Side-chain replacements in a nanobody against dihydrofolate reductase

The target was dihydrofolate reductase from Verrucomicrobiota: MKAIVAIAENRIIGYRGGIPWKLPEDLRFFREITWGTTVIMGRKTYDSIGHPLPGRLNVVLTRKRFKAAGDGVLCFSDLKAAVRLCKQAEKKGGREVFVVGGACIYQALLPFCSEILITHVKGYDSLEGDTFFPPFEKEFSTKAFIRENRQMRIIRYLRGACQR

The starting nanobody, numbered sequentially along its chain, was: QVQLQESGGGLVQPGGSLRLSCIASGRTSGIYSMGWFRQVPGKERTFVSGILFGYGLEYYVNSVKGRFTISRDRAKNTVYLQMNSLKPEDTAVYYCAARDDDRLGPYWGQGTQVTVSS

Computed backbone of the complex, before any changes:
């Protein structure tokens, strides 16, 4: 299981239900990296996207919807049930799973993640934020650079506790 | 190490049909999804169709639903895209893609040109 997220300074991922940055290359990276996998999200994130992410199995955690039939969307009210589904899929064929938000879902599922793909957004050092990605640096101490441009830097963070 | 080789592209008139093939070779046992993307020059690569093997789920972008059919031959590590009722808008380079758990992001083929022109 992996998390994928864009953050500003101090792990800000939102303010008043919105995001002030526009990162076309980050959206392209997200689409490509998550294509053909399973994505897990909360209801607010699913509603904000406005449609199922195509070419992916969409797992939505919500108490207001149980199962949504069709077109690659599964709804769960129980976090443990969603995690069991994802672990069974990994055992059957190494199916990769991405946690795609929001803040409550990152907080709940980060203990199950082996990696975090973080887009560090540039130019928002004074940004006021009310929504945050959980602290991660102590557990995910190994870094691998992916790419950088004027607006962003993408870094892969891995758990430092698993030595090989 | 997964290698993907596309074939079956070509020139066709509007309303015609083509069948694309993609053969996976190398370490293929861990592949859990395959599919097709397409790219018009000067634009980004976009999703067309895909299969998630474990759930038997087939996906299509709305613009090709009812016209394109994805299928696979597990024994040959091959996926196909049957493209019917082709339109000039379908003109692009078509890329095969595959996912396993060893690579960050998809493996890509080299692409095959599809041209729909009267």
């Amino acid at each position: 299981m992996k998390a994928i997220v864009a953050i500003a300074e101090n792990r800000i991922i939102g303010y008043r239900g919105g995001i002030p940055w526009k990162l076309p290359e980050d959206l392209r990276f997200f689409r490509e990296i998550t294509w053909g996998t399973t994505v897990i999200m909360g209801r607010k994130t699913y509603d904000s996207i406005g449609h199922p992410l195509p070419g992916r199995l969409n797992v939505v955690l919500t108490r207001k919807r149980f199962k949504a039939a069709g077109d690659g969307v599964l709804c769960f009210s129980d976090l443990k049930a969603a995690v069991r589904l994802c672990k069974q899929a990994e055992k059957k064929g190494g199916r990769e799973v991405f946690v795609v938000g929001g803040a409550c879902i990152y907080q709940a599922l980060l203990p199950f993640c082996s990696e975090i793909l973080i887009t560090h957004v540039k130019g928002y050092d004074s940004l006021e934020g009310d929504t945050f990605f959980p602290p991660f640096e102590k557990e995910f101490s190994t870094k691998a650079f992916i790419r950088e441009n004027r607006q962003m830097r993408i870094i892969r963070y891995l758990r430092g506790a698993c030595q090989r | 190490q997964v290698q993907l080789q596309e074939s079956g592209g070509g020139l066709v008139q509007p309303g015609g049909s083509l069948r694309l093939s993609c053969i996976a070779s190398g370490r293929t046992s861990g592949i859990y999804s395959m599919g097709w993307f397409r790219q018009v020059p000067g634009k980004e690569r976009t999703f067309v169709s895909g299969i998630l093997f474990g759930y038997g789920l087939e996906y299509y972008v709305n613009s090709v639903k009812g016209r394109f059919t994805i299928s696979r031959d597990r024994a040959k590590n091959t996926v196909y895209l049957q493209m019917n009722s082709l339109k000039p808008e379908d003109t692009a380079v078509y890329y095969c893609a595959a996912r396993d758990d060893d690579r960050l992001g998809p493996y890509w083929g080299q692409g095959t040109q599809v041209t729909v022109s009267s």

All structures and outcomes were computed predictions, and none was measured in the lab.

The first variant, Y32N+G35R, ranked far lower than the starting template. In the binder's CDR1, Tyr32 had rested on target Gly94, Arg95 and Glu96, hydrogen-bonding to the Glu96 backbone, while Gly35 grazed target Trp35. No reliable complex emerged. Either losing the ring or crowding the tryptophan with arginine could have been responsible.

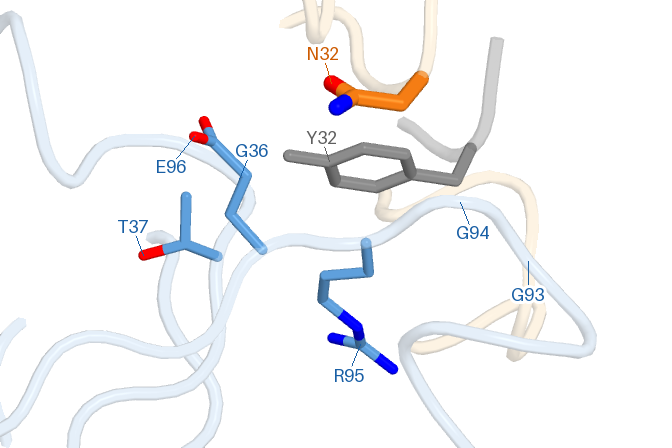
Y32N beside target Gly94, Arg95 and Glu96, with the old side chain gray, the new one orange and target residues blue. These views use one predicted model apiece and draw its polar contacts as dashes; the description keeps to bonds found in a majority of the models.

Y55W on its own also ranked far lower. Tyr55 in CDR2 had lain against target Leu57 and Arg95. The larger ring may have fitted poorly in this template, but the variant's position was too uncertain to show why.

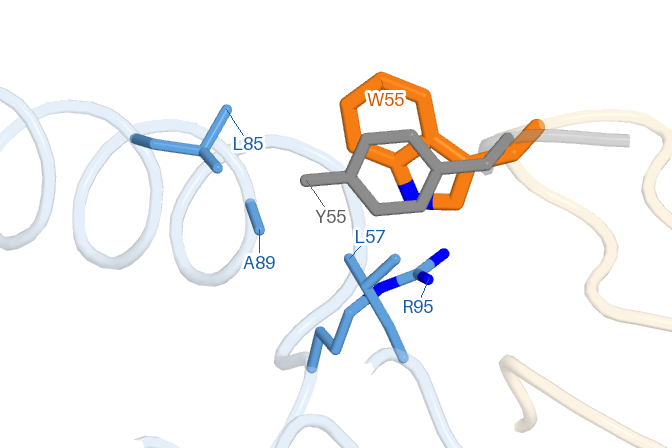
Y55W laid onto the template's pose, near target Leu57, Leu85, Ala89 and Arg95.

With Y55N+Y59H, the design ranked far lower. Binder Tyr59 had covered target Gly55, Arg56 and Gly72 and hydrogen-bonded to the Arg56 backbone. Exchanging both CDR2 tyrosines for smaller polar residues left no dependable pose, and their effects could not be separated.

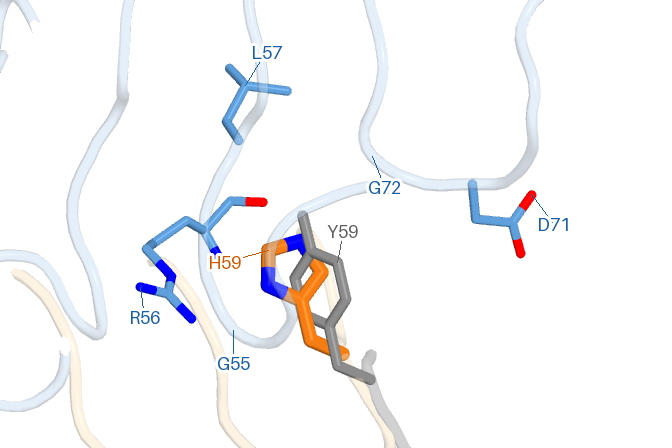
Y59H beside target Gly55, Arg56 and Gly72.

L52I+G54L, both in CDR2, ranked lower. Leu52 had touched target Gly36, Arg56 and Leu57, whereas isoleucine met Arg56 and Arg95. Leucine at 54 reached target Lys92, where glycine had only brushed Arg95. The branched isoleucine or the loss of a flexible glycine may have strained the loop.

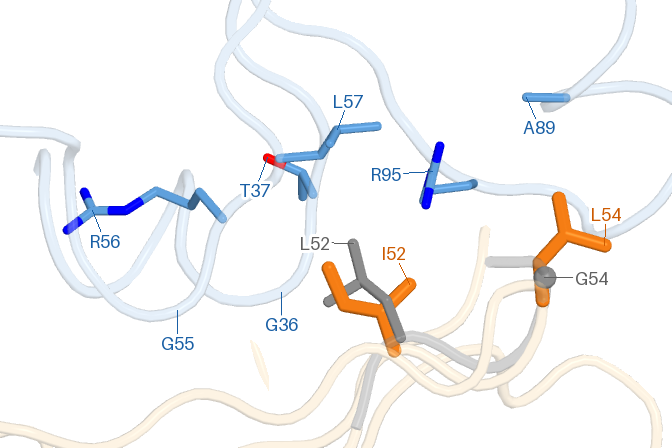
L52I+G54L among target Gly36, Arg56, Leu57 and Arg95.

Next came S33A+L104Q, which ranked far lower. Ser33 in CDR1 had hydrogen-bonded to the backbone of target Gly36, and Leu104 in CDR3 had sat against target Ile33 and Leu117. Alanine lacks the hydroxyl, and glutamine is a polar partner for a hydrophobic patch, so either might explain why the binder could not be placed reliably.

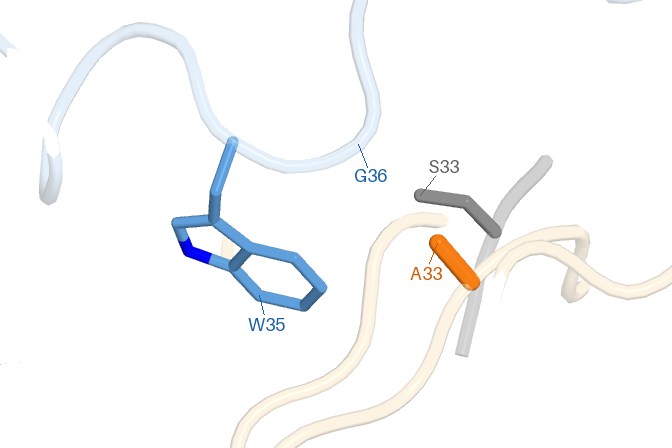
S33A next to target Trp35 and Gly36.

G35P+L104Q likewise ranked far lower. Besides giving up the same leucine, it put a rigid proline at binder position 35, beside target Trp35, possibly distorting the backbone. The prediction settled on no clear arrangement.

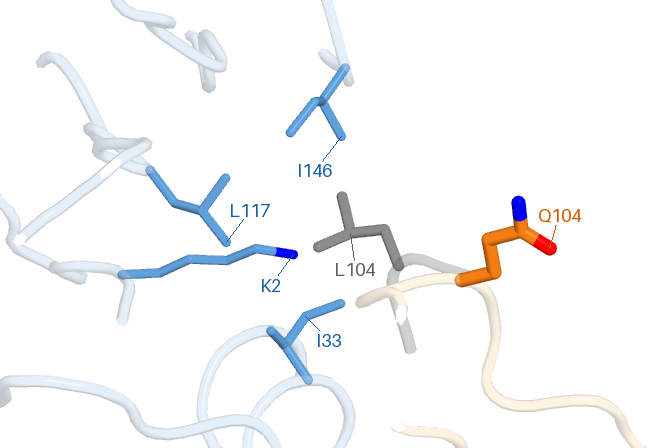
L104Q overlaid on the template's pose, near target Ile33, Leu117 and Ile146.

The CDR3 pair D101G+L104S ranked far lower too. Asp101 had leaned on target Gly94, and the variant's own contacts were unresolved. Repeated losses with a polar residue at 104 suggested that the leucine mattered, although it was never replaced alone.

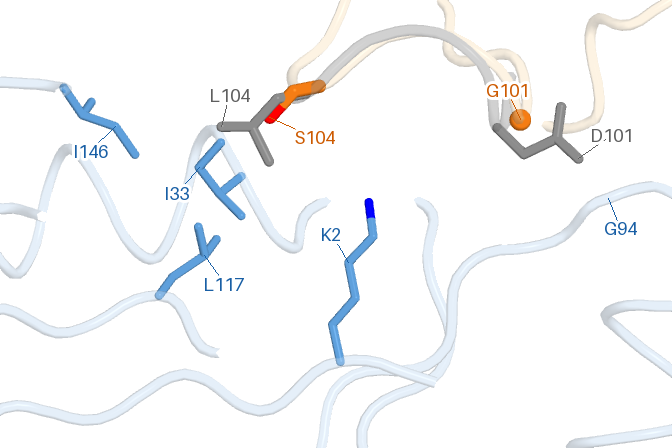
D101G+L104S with target Ile33, Gly94 and Leu117.

The single replacement R99S ranked far lower. From CDR3, Arg99 had hydrogen-bonded to the backbones of target Ile33 and Trp35, lain against Trp35 and formed a salt bridge with Glu96. Serine has neither the reach nor the charge for this, which probably explains the loss of a credible pose.

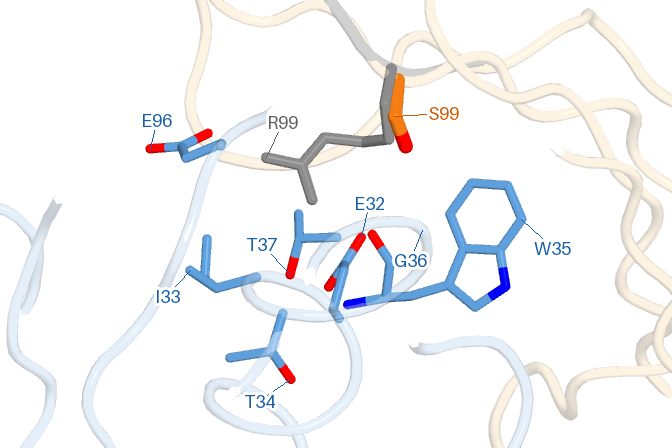
R99S laid onto the template's pose, with target Ile33, Trp35 and Glu96.

F53L+Y55F ranked far lower. Binder Phe53 had only skimmed target Arg95, and position 55 lost just a hydroxyl, yet no trustworthy complex was predicted. The contacts did not explain so large a drop.

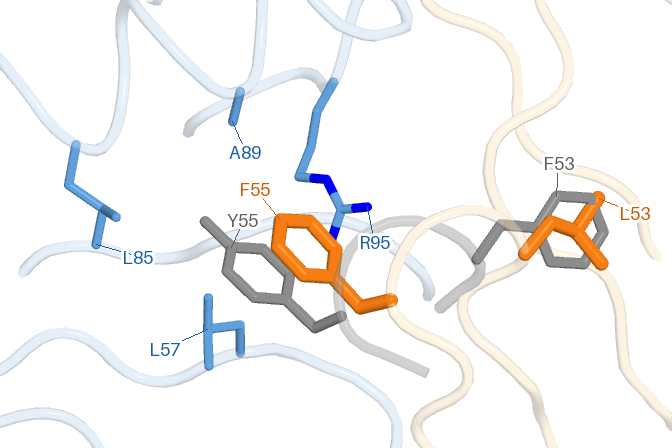
F53L+Y55F overlaid on the template's pose, near target Leu57 and Arg95.

For S33I+D101V, the ranking was again far lower. Binder Val101 still met target Gly94, and the new isoleucine touched target Trp35 and Gly36 but lost the serine's hydrogen bond. Binder Tyr32 also lost its bond to the target Glu96 backbone, and Leu52 left target Gly36 and Leu57. A bulky side chain without a hydroxyl may have displaced its neighbours, though the valine could have contributed.

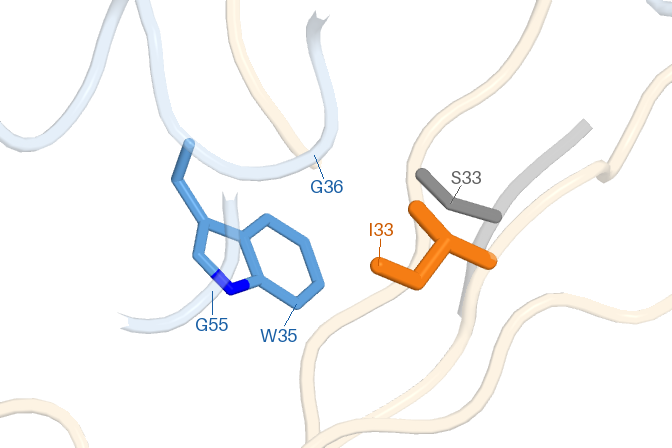
S33I against target Trp35 and Gly36.

L52E+D100S ranked higher and became the template. Glu52 traded the leucine's contacts for packing and a salt bridge with target Arg95. In CDR3, Asp100 had just reached target Glu96, while serine made no lasting contact. The new charge pair, relief of repulsion between two acids, or both may have helped. The gain came despite binder Tyr32 and Tyr59 losing their hydrogen bonds to the target backbone and Tyr55 leaving target Leu57.

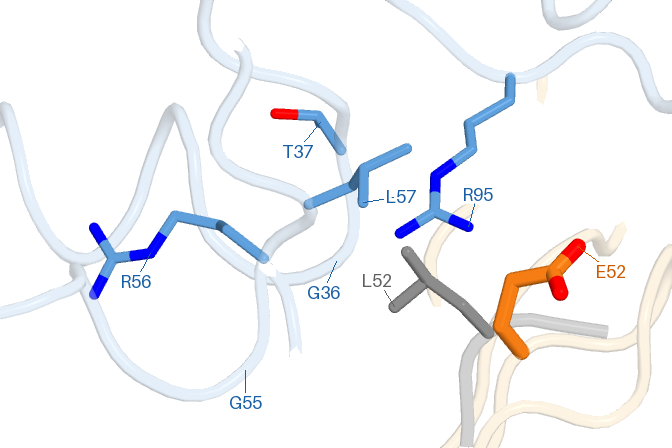
L52E with target Gly36, Arg56, Leu57 and Arg95.

Against this new template, Y55H+A98P ranked far lower. Binder Tyr55 now had no steady partner, and Ala98 lay only at the edge of target Trp35, so lost contacts hardly explained the uncertain pose. Proline may have disturbed the base of CDR3, but its effect was not isolated.

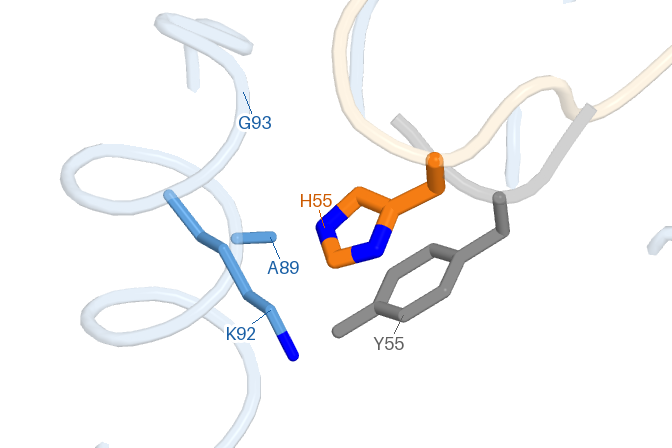
Y55H near target Ala89, Lys92 and Gly93.

Y55F alone ranked about the same and was not kept. Unlike the tyrosine, phenylalanine settled against target Leu57, Leu85, Ala89 and Arg95. This largely hydrophobic surface seemed to accept the ring, but the added contacts brought no clear benefit.

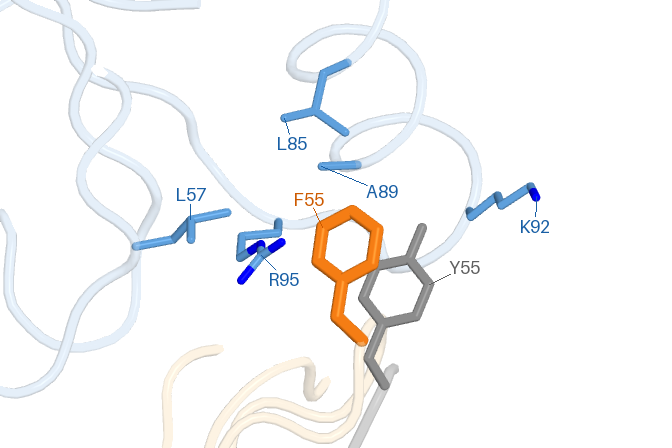
Y55F among target Leu57, Leu85, Ala89 and Arg95.

With S33T, the design ranked higher, and the replacement was carried forward. Threonine kept the hydrogen bond to the target Gly36 backbone and added packing against Trp35. Binder Tyr32 and Glu44 also gained packing against target Glu96 and Arg28, respectively. Threonine probably suited the site because it adds a methyl group while keeping the hydroxyl that alanine and isoleucine lacked.

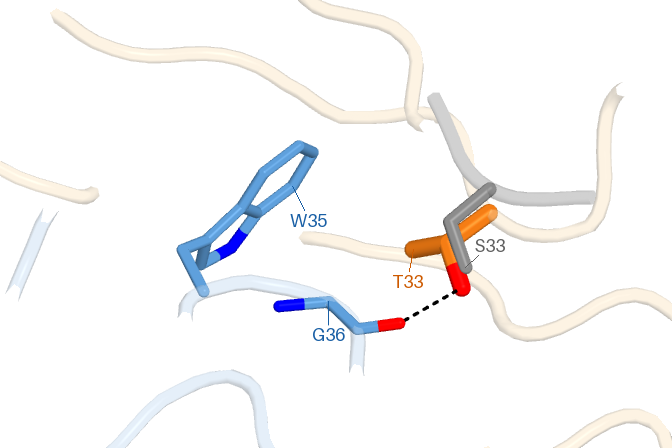
S33T beside target Trp35 and Gly36.

G35D+L57F ranked far lower than the updated template. Binder Gly35 had made only glancing contact with target Trp35, as had the binder's Leu57 with the target's own Leu57. The variant could not be positioned with confidence. Like arginine and proline, aspartate may not have fitted at 35, though each came with a second replacement.

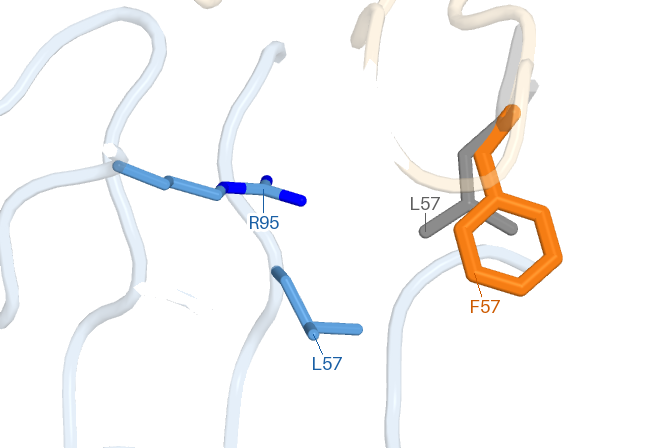
Binder L57F laid onto the template's pose, near target Leu57 and Arg95.

Y55W+D102R ranked higher and became the template. Where tyrosine had only brushed the surface, Trp55 lay along the target helix at Leu85, Gln88, Ala89 and Lys92. Binder position 102 made no persistent contact before or after. Elsewhere, Leu104 gained target Ile146 and Arg99 lost its packing against target Gly36. The broad indole was a plausible source of the gain, but Arg102 could have acted indirectly. Since Y55W alone had ranked far lower in the starting design, its value apparently depended on the accompanying replacements.

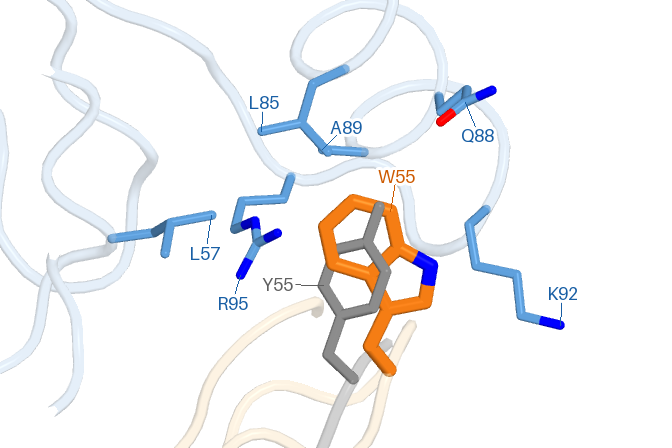
Y55W with target Leu85, Gln88, Ala89 and Lys92.

Y32H+A97Y ranked far lower. Binder Tyr32 had been covering target Thr37, Gly94, Arg95 and Glu96, with a hydrogen bond to Glu96, and Ala97 had sat against target Trp35. No convincing pose remained. Histidine may have been a poor substitute for the phenol, or tyrosine too large beside the tryptophan.

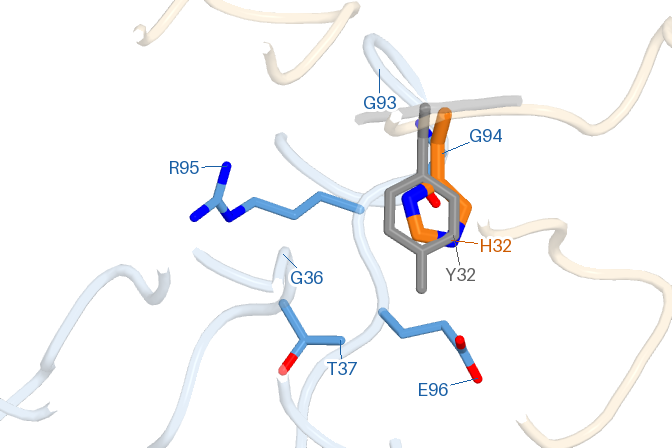
Y32H beside target Thr37, Gly94, Arg95 and Glu96.

The best design carried S33T+L52E+Y55W+D100S+D102R, ranked far higher than the start and had a confidently predicted interface: QVQLQESGGGLVQPGGSLRLSCIASGRTSGIYTMGWFRQVPGKERTFVSGIEFGWGLEYYVNSVKGRFTISRDRAKNTVYLQMNSLKPEDTAVYYCAARSDRRLGPYWGQGTQVTVSS

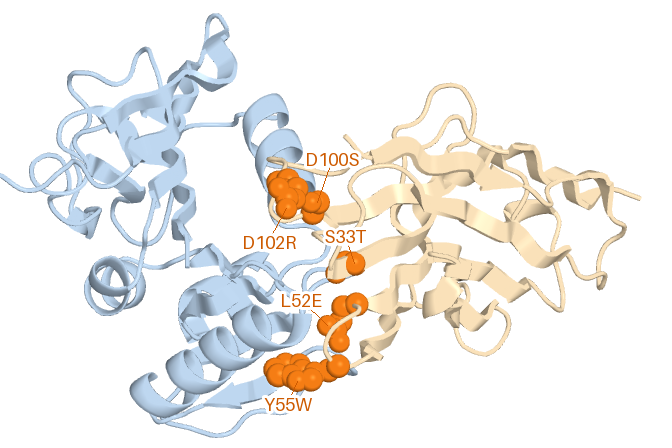
The whole final complex, with the target pale blue, the binder pale orange and the side chains that differ from the start as orange spheres.

Overall, the predictions favored a binder that surrounded target Trp35 with framework aromatics Phe37 and Phe47, compact Ala97 and Pro106, and Arg99, whose length and charge also served the target backbone and Glu96. Around this core they favored threonine at 33 for the target Gly36 backbone, tyrosines at 32 and 59, and a hydrophobic Leu104 against target Ile33, Leu117 and Ile146. Binder acids faced target arginines, Glu44 pairing with Arg28 and Arg31 and Glu52 with Arg95. Tryptophan at 55 suited the target helix, but only alongside the other retained replacements. The predictions argued most directly against shortening Arg99 to serine. With less certainty, because the replacements came in pairs, they also argued against polar residues at 104, losing the hydroxyl at 33, replacing Tyr32, and adding bulk or proline at binder positions 35, 97 and 98 around the target's tryptophan.